Substitutions in a nanobody modelled against a Streptomyces acyl carrier protein

The target, an acyl carrier protein from Streptomyces: MTTATNAERRTQIKGIICDILEIEPSDMTGTSRFKEDHEADSMGAIEILSTLERTYGIDLDQSVLPRLVHLDAVVAVVDQAVADK

The starting design, a nanobody (VHH) of 126 residues: QVQLVESGGGLVQAGDSLRLSCAASGRTLLIATMAWFRQAPGKEREFVAAIKWAIDRTYYADSVRGRFTISKDNAKNTVNLRMNSLKSEDTAIYYCAAAEEPPTRGLGEPSLYDYWGQGTQVTVSS

Co-folded model of the target and the binder:
């Protein structure tokens, strides 16, 4: 049985974002904003999207890119896409 | 619970190459970073190389940059260290390590790693 819990998926997503954007995981909360609160480079959003697609076997339309502003939003996008597949 | 097993160590001559492998087993779902450390006799354990699993990003100690290459094999759940142009100062026990939480800074800190292998000896004769 290979079942990731919601908490495990959130932890994985947080790790991916922090690795790509070079944000310290202990500084990130569900609502802390990547650009405004962590001074992250906006160029990383496409890498985040493509990495999440590969990791979870999902398709994410590039129209979601403006929504990828904090951890909770990214988790919501991934959770919905996993549910739809 | 994750188990790490290193292999590929041995005795070689200066200038030779070696390839180390580290096989991960158990509940590996949350492993975010895998790394190699080494410890020479009388010295502290020293960072060699690390790889971020999801994004395939690699990191190296200055002393091995350009000579060593870390890579992964997702199908076999393994991490490899190809060591080229070996020198006598590369002689050490090489340890595989893994971390569940992704360390962003301080990848060279052993305390950030949750799991460790038993080590494999590499001896480089001059």
């Amino acid at each position: 049985m290979t079942t990731a819990t919601n908490a495990e998926r959130r932890t994985q997503i947080k790790g991916i974002i922090c690795d790509i954007l070079e944000i310290e995981p202990s500084d990130m909360t569900g609502t802390s904003r990547f650009k405004e609160d962590h001074e992250a480079d906006s160029m990383g959003a496409i890498e985040i999207l493509s990495t999440l697609e590969r990791t979870y076997g999902i398709d994410l339309d590039q129209s979601v890119l403006p929504r990828l502003v904090h951890l909770d939003a990214v988790v919501a996008v991934v959770d919905q896409a996993v549910a739809d597949k | 619970q994750v188990q790490l097993v290193e292999s590929g160590g041995g005795l070689v001559q200066a200038g030779d190459s070696l390839r180390l492998s580290c096989a991960a087993s158990g509940r590996t779902l949350l492993i975010a970073t895998m790394a190699w450390f080494r410890q020479a006799p009388g010295k502290e354990r020293e960072f060699v190389a690390a790889i971020k699993w999801a994004i395939d990003r690699t990191y190296y100690a200055d002393s091995v940059r350009g000579r060593f290459t870390i890579s992964k094999d997702n199908a076999k759940n393994t991490v490899n260290l190809r060591m080229n142009s070996l020198k006598s100062e590369d002689t050490a026990i090489y340890y595989c390590a893994a971390a569940e939480e992704p360390p962003t800074r301080g990848l060279g800190e052993p305390s950030l790693y949750d799991y460790w292998g038993q080590g494999t000896q590499v001896t480089v004769s001059s």

The site was an acidic surface formed by the target's helices and adjoining loops. CDR1 of the binder lay near the target's N-terminus, against Ala4, Glu8 and Gln12. CDR2 covered the target's Ile16, Asp19 and Ile20 and reached Glu47, while CDR3 ran past Gly15 to the loop from Glu22 to Glu24. Residues are numbered sequentially along each chain, not by an antibody scheme.

All structures and binding effects described here were inferred by computation, not observed in experiments. Each variant was made from the best design at the time, called the parent, and compared with it. Substitutions were always in the binder.

The first variant had asparagine in place of Asp114, a CDR3 residue with no lasting contact with the target. The substitution was predicted to be neutral, and the starting design remained the parent. Asn114 made no steady contact either. Removing a negative charge might help against an acidic target, but this one was probably too far from the site to matter.

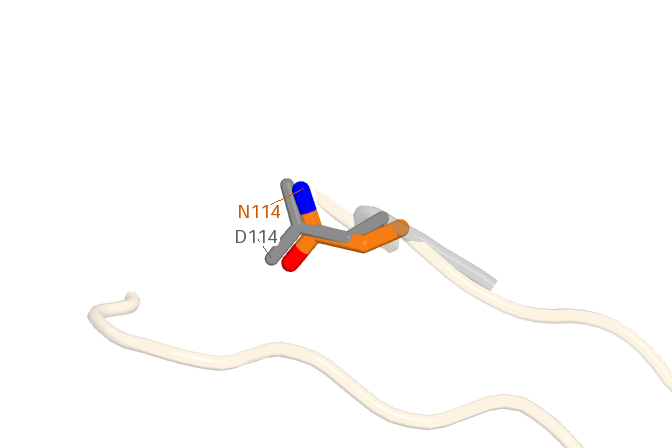
Asparagine in place of Asp114, with the old side chain gray and the new one orange; target residues, blue in these close-ups, are too distant to appear here. Dashes in these pictures mark polar contacts in a single prediction; the description keeps to bonds found in a majority of the models.

Arginine in place of Leu112 changed another CDR3 residue that had no stable contact with the target. This variant was a better predicted binder and became the parent. Arg112 formed a salt bridge with the target's Glu24, and the binder's Arg105 gained a backbone hydrogen bond to Glu24 and a salt bridge with Asp27. The long, positive side chain could reach a carboxylate that leucine could not pair with, and in doing so it may have settled the rest of CDR3.

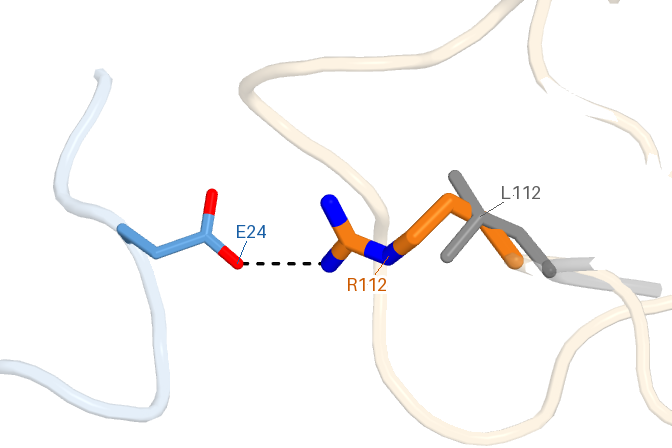
Arginine in place of Leu112, with the target's Glu24.

In CDR2, tyrosine was tried in place of Arg57, which hydrogen-bonded to the backbone of the target's Asp19 and formed salt bridges with Glu22 and Glu47. The modelled interface deteriorated sharply, and the parent was kept. The variant could not be placed on the target with confidence, so there were no new contacts to read. A neutral ring was presumably a poor replacement for a guanidinium group sitting between carboxylates.

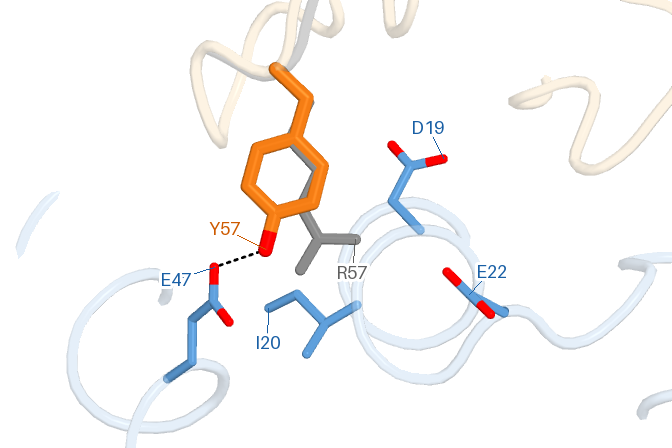
Tyrosine in place of Arg57, with the target's Asp19, Ile20, Glu22 and Glu47.

Tyrosine in place of Arg105 altered a CDR3 residue that lay against the target's Glu24, shared a backbone hydrogen bond with it and paired with Asp27. The substitution was predicted to be deleterious and was not kept. Tyr105 preserved both interactions with Glu24 but lacked the salt bridge to Asp27. That lost charge pair was the likeliest cost in this parent, although the ring itself may also have been a poor fit.

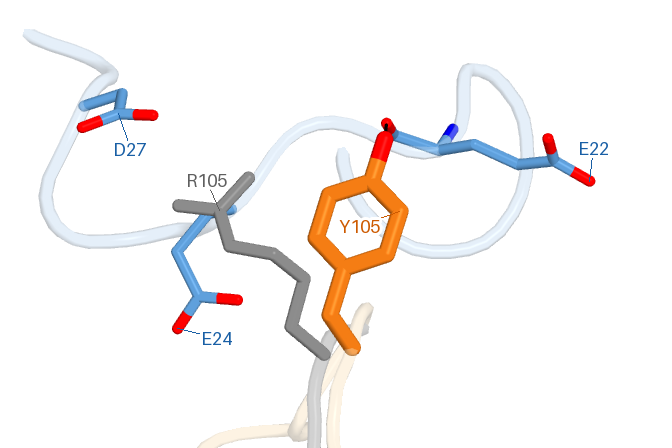
Tyrosine in place of Arg105, with the target's Glu22, Glu24 and Asp27.

The next variant combined threonine in place of Leu29 with glutamine in place of Glu101. Leu29, in CDR1, rested on the target's Ala4 and Glu8 and had a backbone hydrogen bond to Gln12, while Glu101, in CDR3, only grazed Lys14 and Pro25. The result was a poorer predicted binder, and both were dropped. Thr29 kept the backbone bond, touched the target's Thr2 and hydrogen-bonded to Glu8, and Gln101 settled against Pro25. However, the binder's Thr104 came away from Ile23, and Arg105 lost its packing and backbone bond with Glu24. The loosening of CDR3 may have outweighed the new contacts, though neither substitution could be blamed individually.

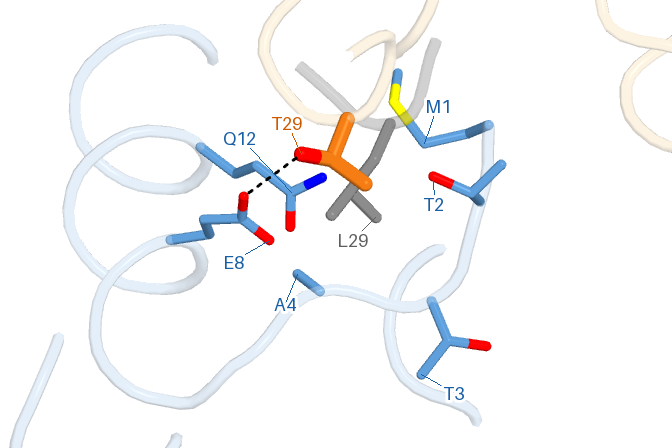
Threonine in place of Leu29, with the target's Met1 to Ala4, Glu8 and Gln12.

Methionine in place of Ile55 changed the CDR2 side chain that sat on the target's Asp19 and Ile20. This was predicted to be strongly deleterious, leaving the parent unchanged. No reliable binding pose emerged. Since both residues are hydrophobic, shape probably mattered: compact, branched isoleucine may have fitted against the helix in a way that longer, more flexible methionine could not.

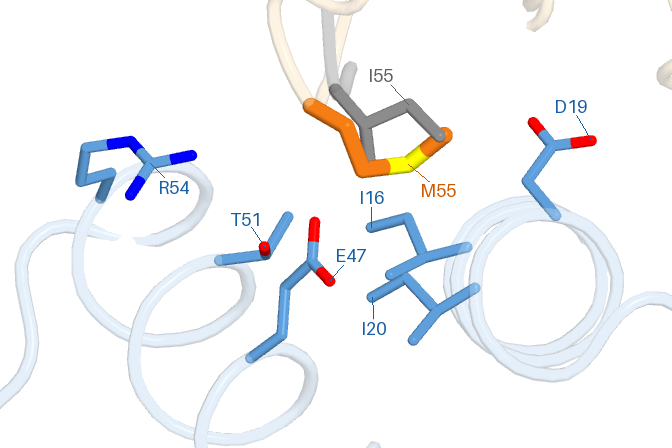
Methionine in place of Ile55, with the target's Ile16, Asp19, Ile20, Glu47, Thr51 and Arg54.

Also in CDR2, arginine was put in place of Lys52, which lay against the target's Asp19 and formed a salt bridge with it. The modelled interface deteriorated, so lysine stayed. Arg52 reproduced both interactions, but the binder's Leu29 lost contact with Ala4, Leu30 lost contact with Thr11, and Arg57 no longer paired with Glu47. The bulkier charged group may have shifted this parent's seating enough to disturb contacts some distance away.

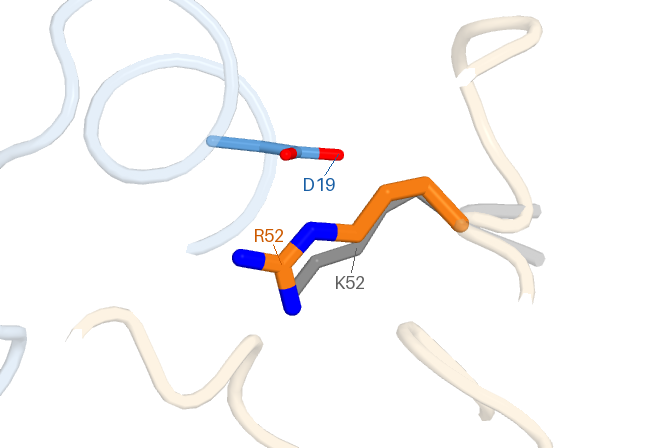
Arginine in place of Lys52, with the target's Asp19.

One variant changed CDR3 with glutamine in place of Pro102, isoleucine in place of Thr104 and tyrosine in place of Arg112. Pro102 had nestled against the target's Gly15, Asp19 and Pro25. Thr104 had touched Glu22 and Ile23 and hydrogen-bonded to the Ile23 backbone, and Arg112 had paired with Glu24. The combination was a poorer predicted binder and was set aside. Gln102 merely brushed Pro25, Ile104 lay on Glu22 with a backbone hydrogen bond to Glu24, and Tyr112 made no steady contact. The binder's Leu30 also left Thr11. Giving up the previously beneficial Arg112 was a plausible cause, as was the reduced contact at position 102, but the effects could not be separated.

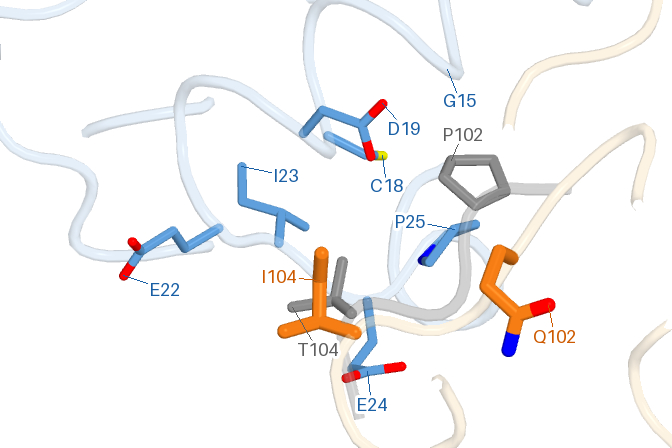
Isoleucine in place of Thr104 and glutamine in place of Pro102, with the target's Gly15, Cys18, Asp19 and Glu22 to Pro25.

Arginine in place of Glu101 was paired with asparagine in place of Pro102, replacing the light touch on the target's Lys14 and Pro25 and the proline's packing on Gly15, Asp19 and Pro25. Together they were predicted to be deleterious, and neither was retained. Arg101 found no steady partner, whereas Asn102 lay against Gly15 and Asp19, hydrogen-bonding to the backbone of the former and to the latter. Further along CDR3, Thr104 lost the target's Ile23, and Arg105 lost its packing on Glu24 and its salt bridge with Asp27. Local hydrogen bonds apparently did not make up for a weaker grip by the rest of the loop.

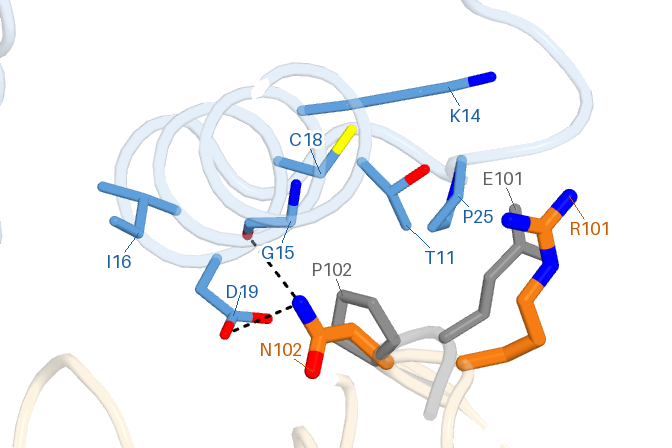
Asparagine in place of Pro102 and arginine in place of Glu101, with target residues including Lys14, Gly15, Asp19 and Pro25.

In CDR1, lysine in place of Arg27 came together with glutamine in place of Leu30. Arg27 had formed a salt bridge with the target's Glu8, and Leu30 had rested on Glu8 and Thr11. This variant was a far poorer predicted binder, and the parent stood. Its position on the target was too uncertain to assign contacts. Because lysine preserved the charge, the loss of leucine's nonpolar packing was the more obvious suspect, though it was not tested alone.

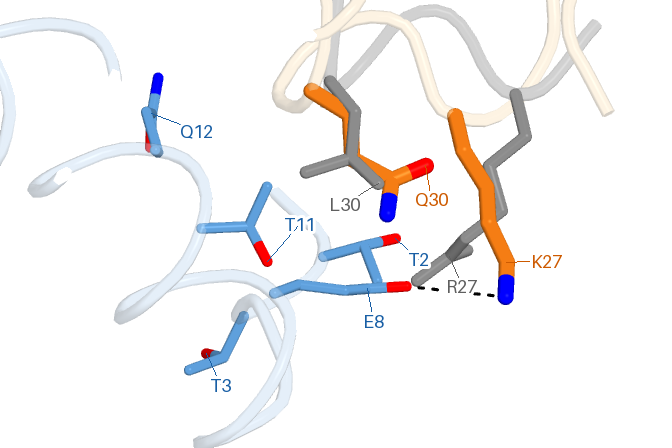
Glutamine in place of Leu30 and lysine in place of Arg27, with the target's Thr2, Thr3, Glu8, Thr11 and Gln12.

Tyrosine was then tried in place of Lys52, the CDR2 salt-bridge partner of the target's Asp19. The modelled interface deteriorated severely, and the substitution was discarded. There was no dependable pose to inspect. Tyrosine removed the positive charge and added a rigid ring, and the milder result with arginine suggested that this position preferred a flexible cation.

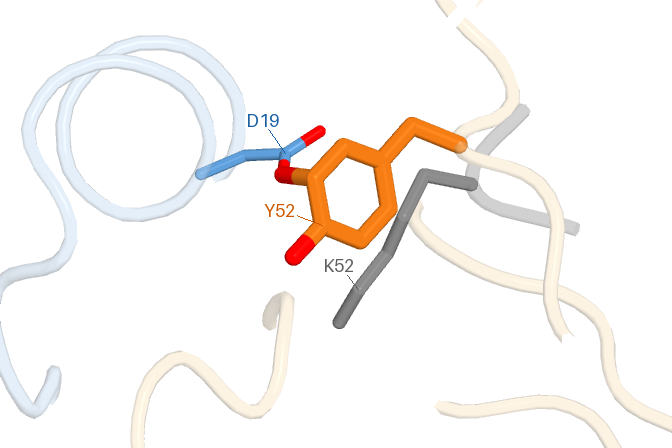
Tyrosine in place of Lys52, with the target's Asp19.

Another variant carried isoleucine in place of Leu29, which touched the target's Ala4, Glu8 and Gln12, and lysine in place of Glu101, which skimmed Lys14 and Pro25. It was a poorer predicted binder and did not replace the parent. Ile29 kept the contact with Ala4 and the backbone bond to Gln12, while Lys101 had no steady partner. The binder's Thr104 gained contact with Glu24, but Arg105 lost its hold on that residue and Leu30 left Thr11. Every variant that replaced Glu101 had disturbed Arg105, hinting that the glutamate helped shape CDR3, although it was never changed alone.

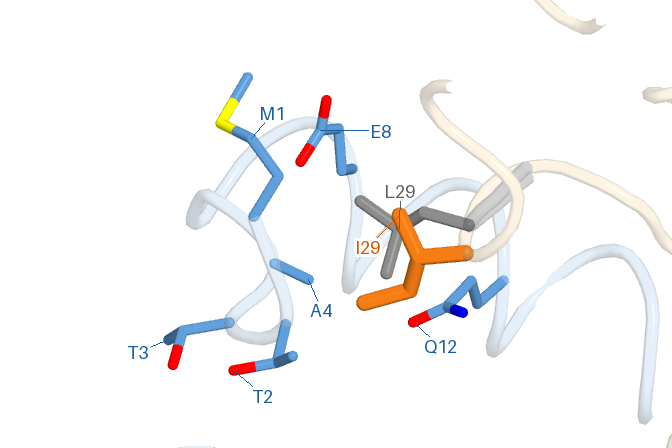
Isoleucine in place of Leu29, with the target's Met1 to Ala4, Glu8 and Gln12.

Glycine in place of Leu29 removed the side chain that lay on the target's Ala4 and Glu8. The change was predicted to be neutral, and the parent was retained. Gly29 still made the backbone hydrogen bond to Gln12, and the binder's Thr28 and Trp53 picked up contacts with the target's Met1. Either the leucine side chain contributed little, or the probably flexible N-terminus of the target compensated for its absence.

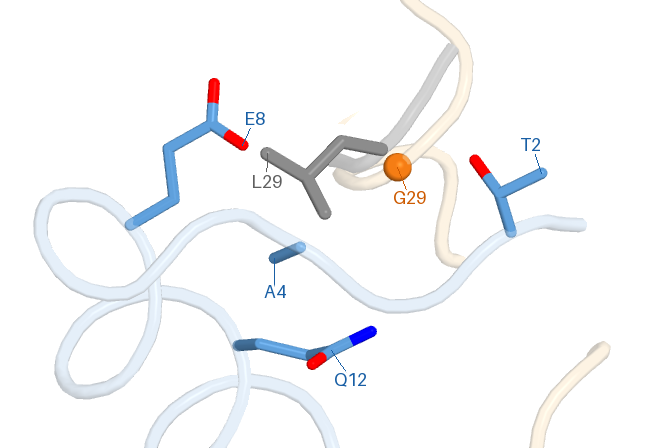
Glycine in place of Leu29, with the target's Thr2, Ala4, Glu8 and Gln12.

The following variant touched each CDR, with isoleucine in place of Leu29, tyrosine in place of Ala54 and serine in place of Pro102. On the target, Leu29 had contacted Ala4, Glu8 and Gln12, the small alanine had reached only Ile16, and Pro102 had lain against Gly15, Asp19 and Pro25. The modelled interface improved, and this variant became the parent. The binder's Tyr54 hydrogen-bonded to the target's Gln12, lay across its Ile16 and Thr55, and shared a backbone hydrogen bond with its Arg54. Ser102 hydrogen-bonded to Asp19, Ile29 held Ala4 and the backbone bond to Gln12, and Thr104 gained a backbone bond to Glu24. A ring covering surface beyond alanine's reach was an attractive explanation, but the gain could be assigned only to the set.

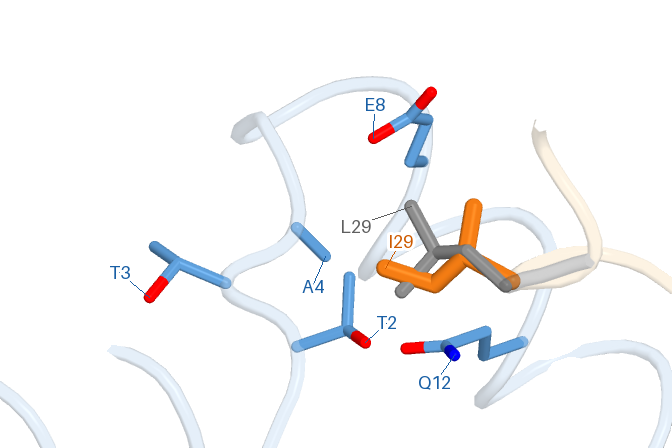
Isoleucine in place of Leu29, with the target's Thr2, Thr3, Ala4, Glu8 and Gln12.

On this parent, histidine in place of Arg27 was combined with isoleucine in place of Thr104. Arg27 had paired with the target's Glu8, while Thr104 had touched Glu22 and Ile23, hydrogen-bonded to the Ile23 backbone and made a backbone bond to Glu24. The pair was predicted to be beneficial and was carried forward. His27 hydrogen-bonded to Glu8, showing that a salt bridge there was not required in the model. Ile104 gave up Ile23 but lay against Glu22 and Glu24 and kept the backbone bond. Its nonpolar side chain may have suited the aliphatic stems of those glutamates, though neither substitution was isolated.

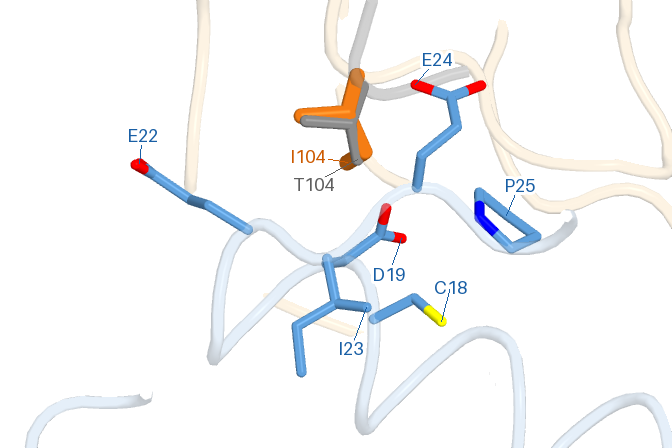
Isoleucine in place of Thr104, with the target's Cys18, Asp19 and Glu22 to Pro25.

Next came arginine in place of Lys52 with methionine in place of Arg105. Lys52 had packed and paired with the target's Asp19, and Arg105 had held Glu24 and paired with Asp27. The variant was neither a better nor a poorer predicted binder, so the parent stayed. Arg52 touched Asp19 without a salt bridge, and Met105 kept only the backbone hydrogen bond to Glu24. The contacts did not explain why these losses cost so little. Since changes at both positions had been deleterious earlier, their importance may have depended on the replacement and on the rest of the interface.

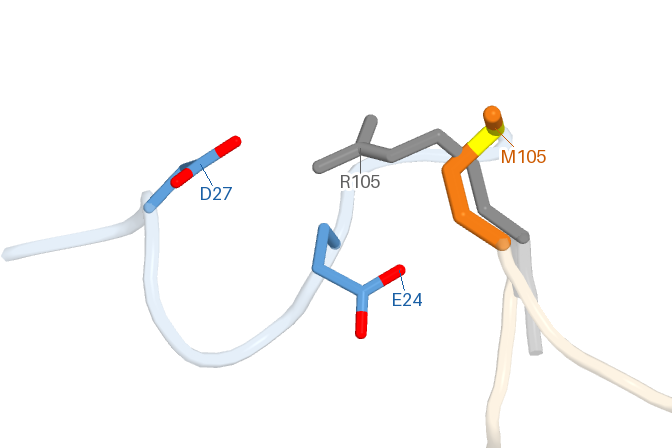
Methionine in place of Arg105, with the target's Glu24 and Asp27.

A further variant had histidine in place of Ile29, arginine in place of Tyr54 and tyrosine in place of Ile104. On the target, Ile29 had engaged Ala4 and Gln12, Tyr54 had hydrogen-bonded to Gln12 and covered Ile16 and Thr55, and Ile104 had lain on Glu22 and Glu24. The modelled interface deteriorated greatly, and none was kept. His29 scarcely reached Gln12. The binder's Arg54 touched Gln12 and Ile16 but lacked the hydrogen bond and the Thr55 contact, and Tyr104 kept Glu22 and the backbone bond to Glu24 but no longer packed on the latter. His27 also lost its bond to the target's Glu8, and Leu30 left Thr11. The damage was spread too widely to attribute to one substitution.

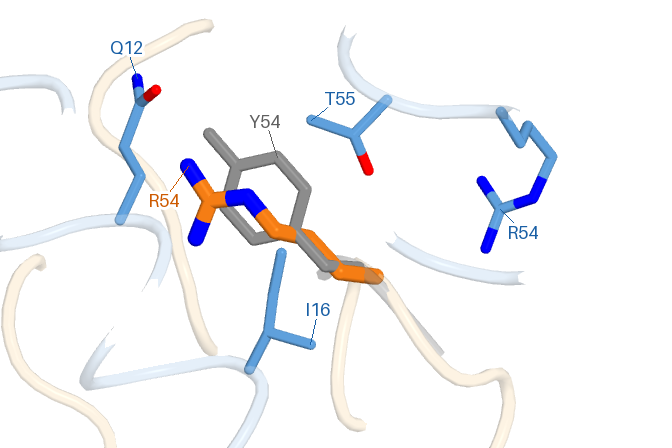
Arginine in place of the binder's Tyr54, with the target's Gln12, Ile16, Arg54 and Thr55.

Arginine in place of Tyr54 was also tried with threonine in place of Leu30, changing the ring that spanned the target's Gln12, Ile16 and Thr55 and the leucine that rested on Glu8 and Thr11. This was predicted to be strongly deleterious, and the parent was kept. The shorter Thr30 made no steady contact. The binder's Arg54 lay on Gln12 and Ile16 and made a backbone hydrogen bond with the target's own Arg54, but again missed Thr55 and the bond to Gln12. Both substitutions gave up nonpolar contact, and the arginine may also have been repelled by its counterpart on the target; either could have caused the decline.

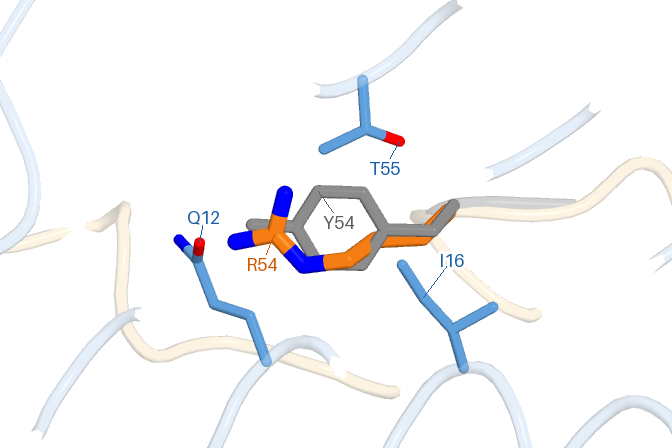
Arginine in place of Tyr54, with the target's Gln12, Ile16 and Thr55.

The best design overall carried His27, Ile29, Tyr54, Ser102, Ile104 and Arg112. It was a far better predicted binder than the starting design, with a confidently modelled interface.

Its sequence: QVQLVESGGGLVQAGDSLRLSCAASGHTILIATMAWFRQAPGKEREFVAAIKWYIDRTYYADSVRGRFTISKDNAKNTVNLRMNSLKSEDTAIYYCAAAEESPIRGLGEPSRYDYWGQGTQVTVSS

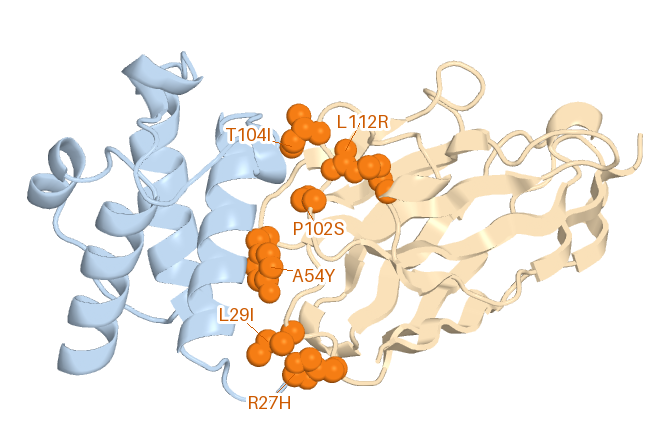
The whole final complex, with the target pale blue, the binder pale orange and the side chains that differ from the start as orange spheres.

The predictions favored positive side chains placed where they could reach the target's carboxylates: the binder's Arg57 between Glu22 and Glu47, Lys52 at Asp19, and Arg112 at Glu24. Arg105, paired with the target's Asp27, was also preferred, although it and Lys52 could be replaced together without predicted loss in a later parent. Around these charges, the models favored the binder's branched Ile55 on Asp19 and Ile20. With less certainty, because they were changed only in combinations, they favored Leu30 on the target's Glu8 and Thr11, Tyr54 across Gln12, Ile16 and Thr55, Ile104 on Glu22 and Glu24, and hydrogen-bonding side chains at binder positions 27 and 102 for Glu8 and Asp19. Position 29 tolerated the loss of its side chain while keeping its backbone bond to the target's Gln12.

The predictions disfavored tyrosine at binder positions 52, 57 and 105 and methionine at 55. Variants with a polar residue at 30, arginine at 54 or a replacement for Glu101 also fared poorly. Although the site was acidic, making the binder more positive was not enough: the predicted benefit came when the new charge had a partner within reach and the surrounding contacts survived.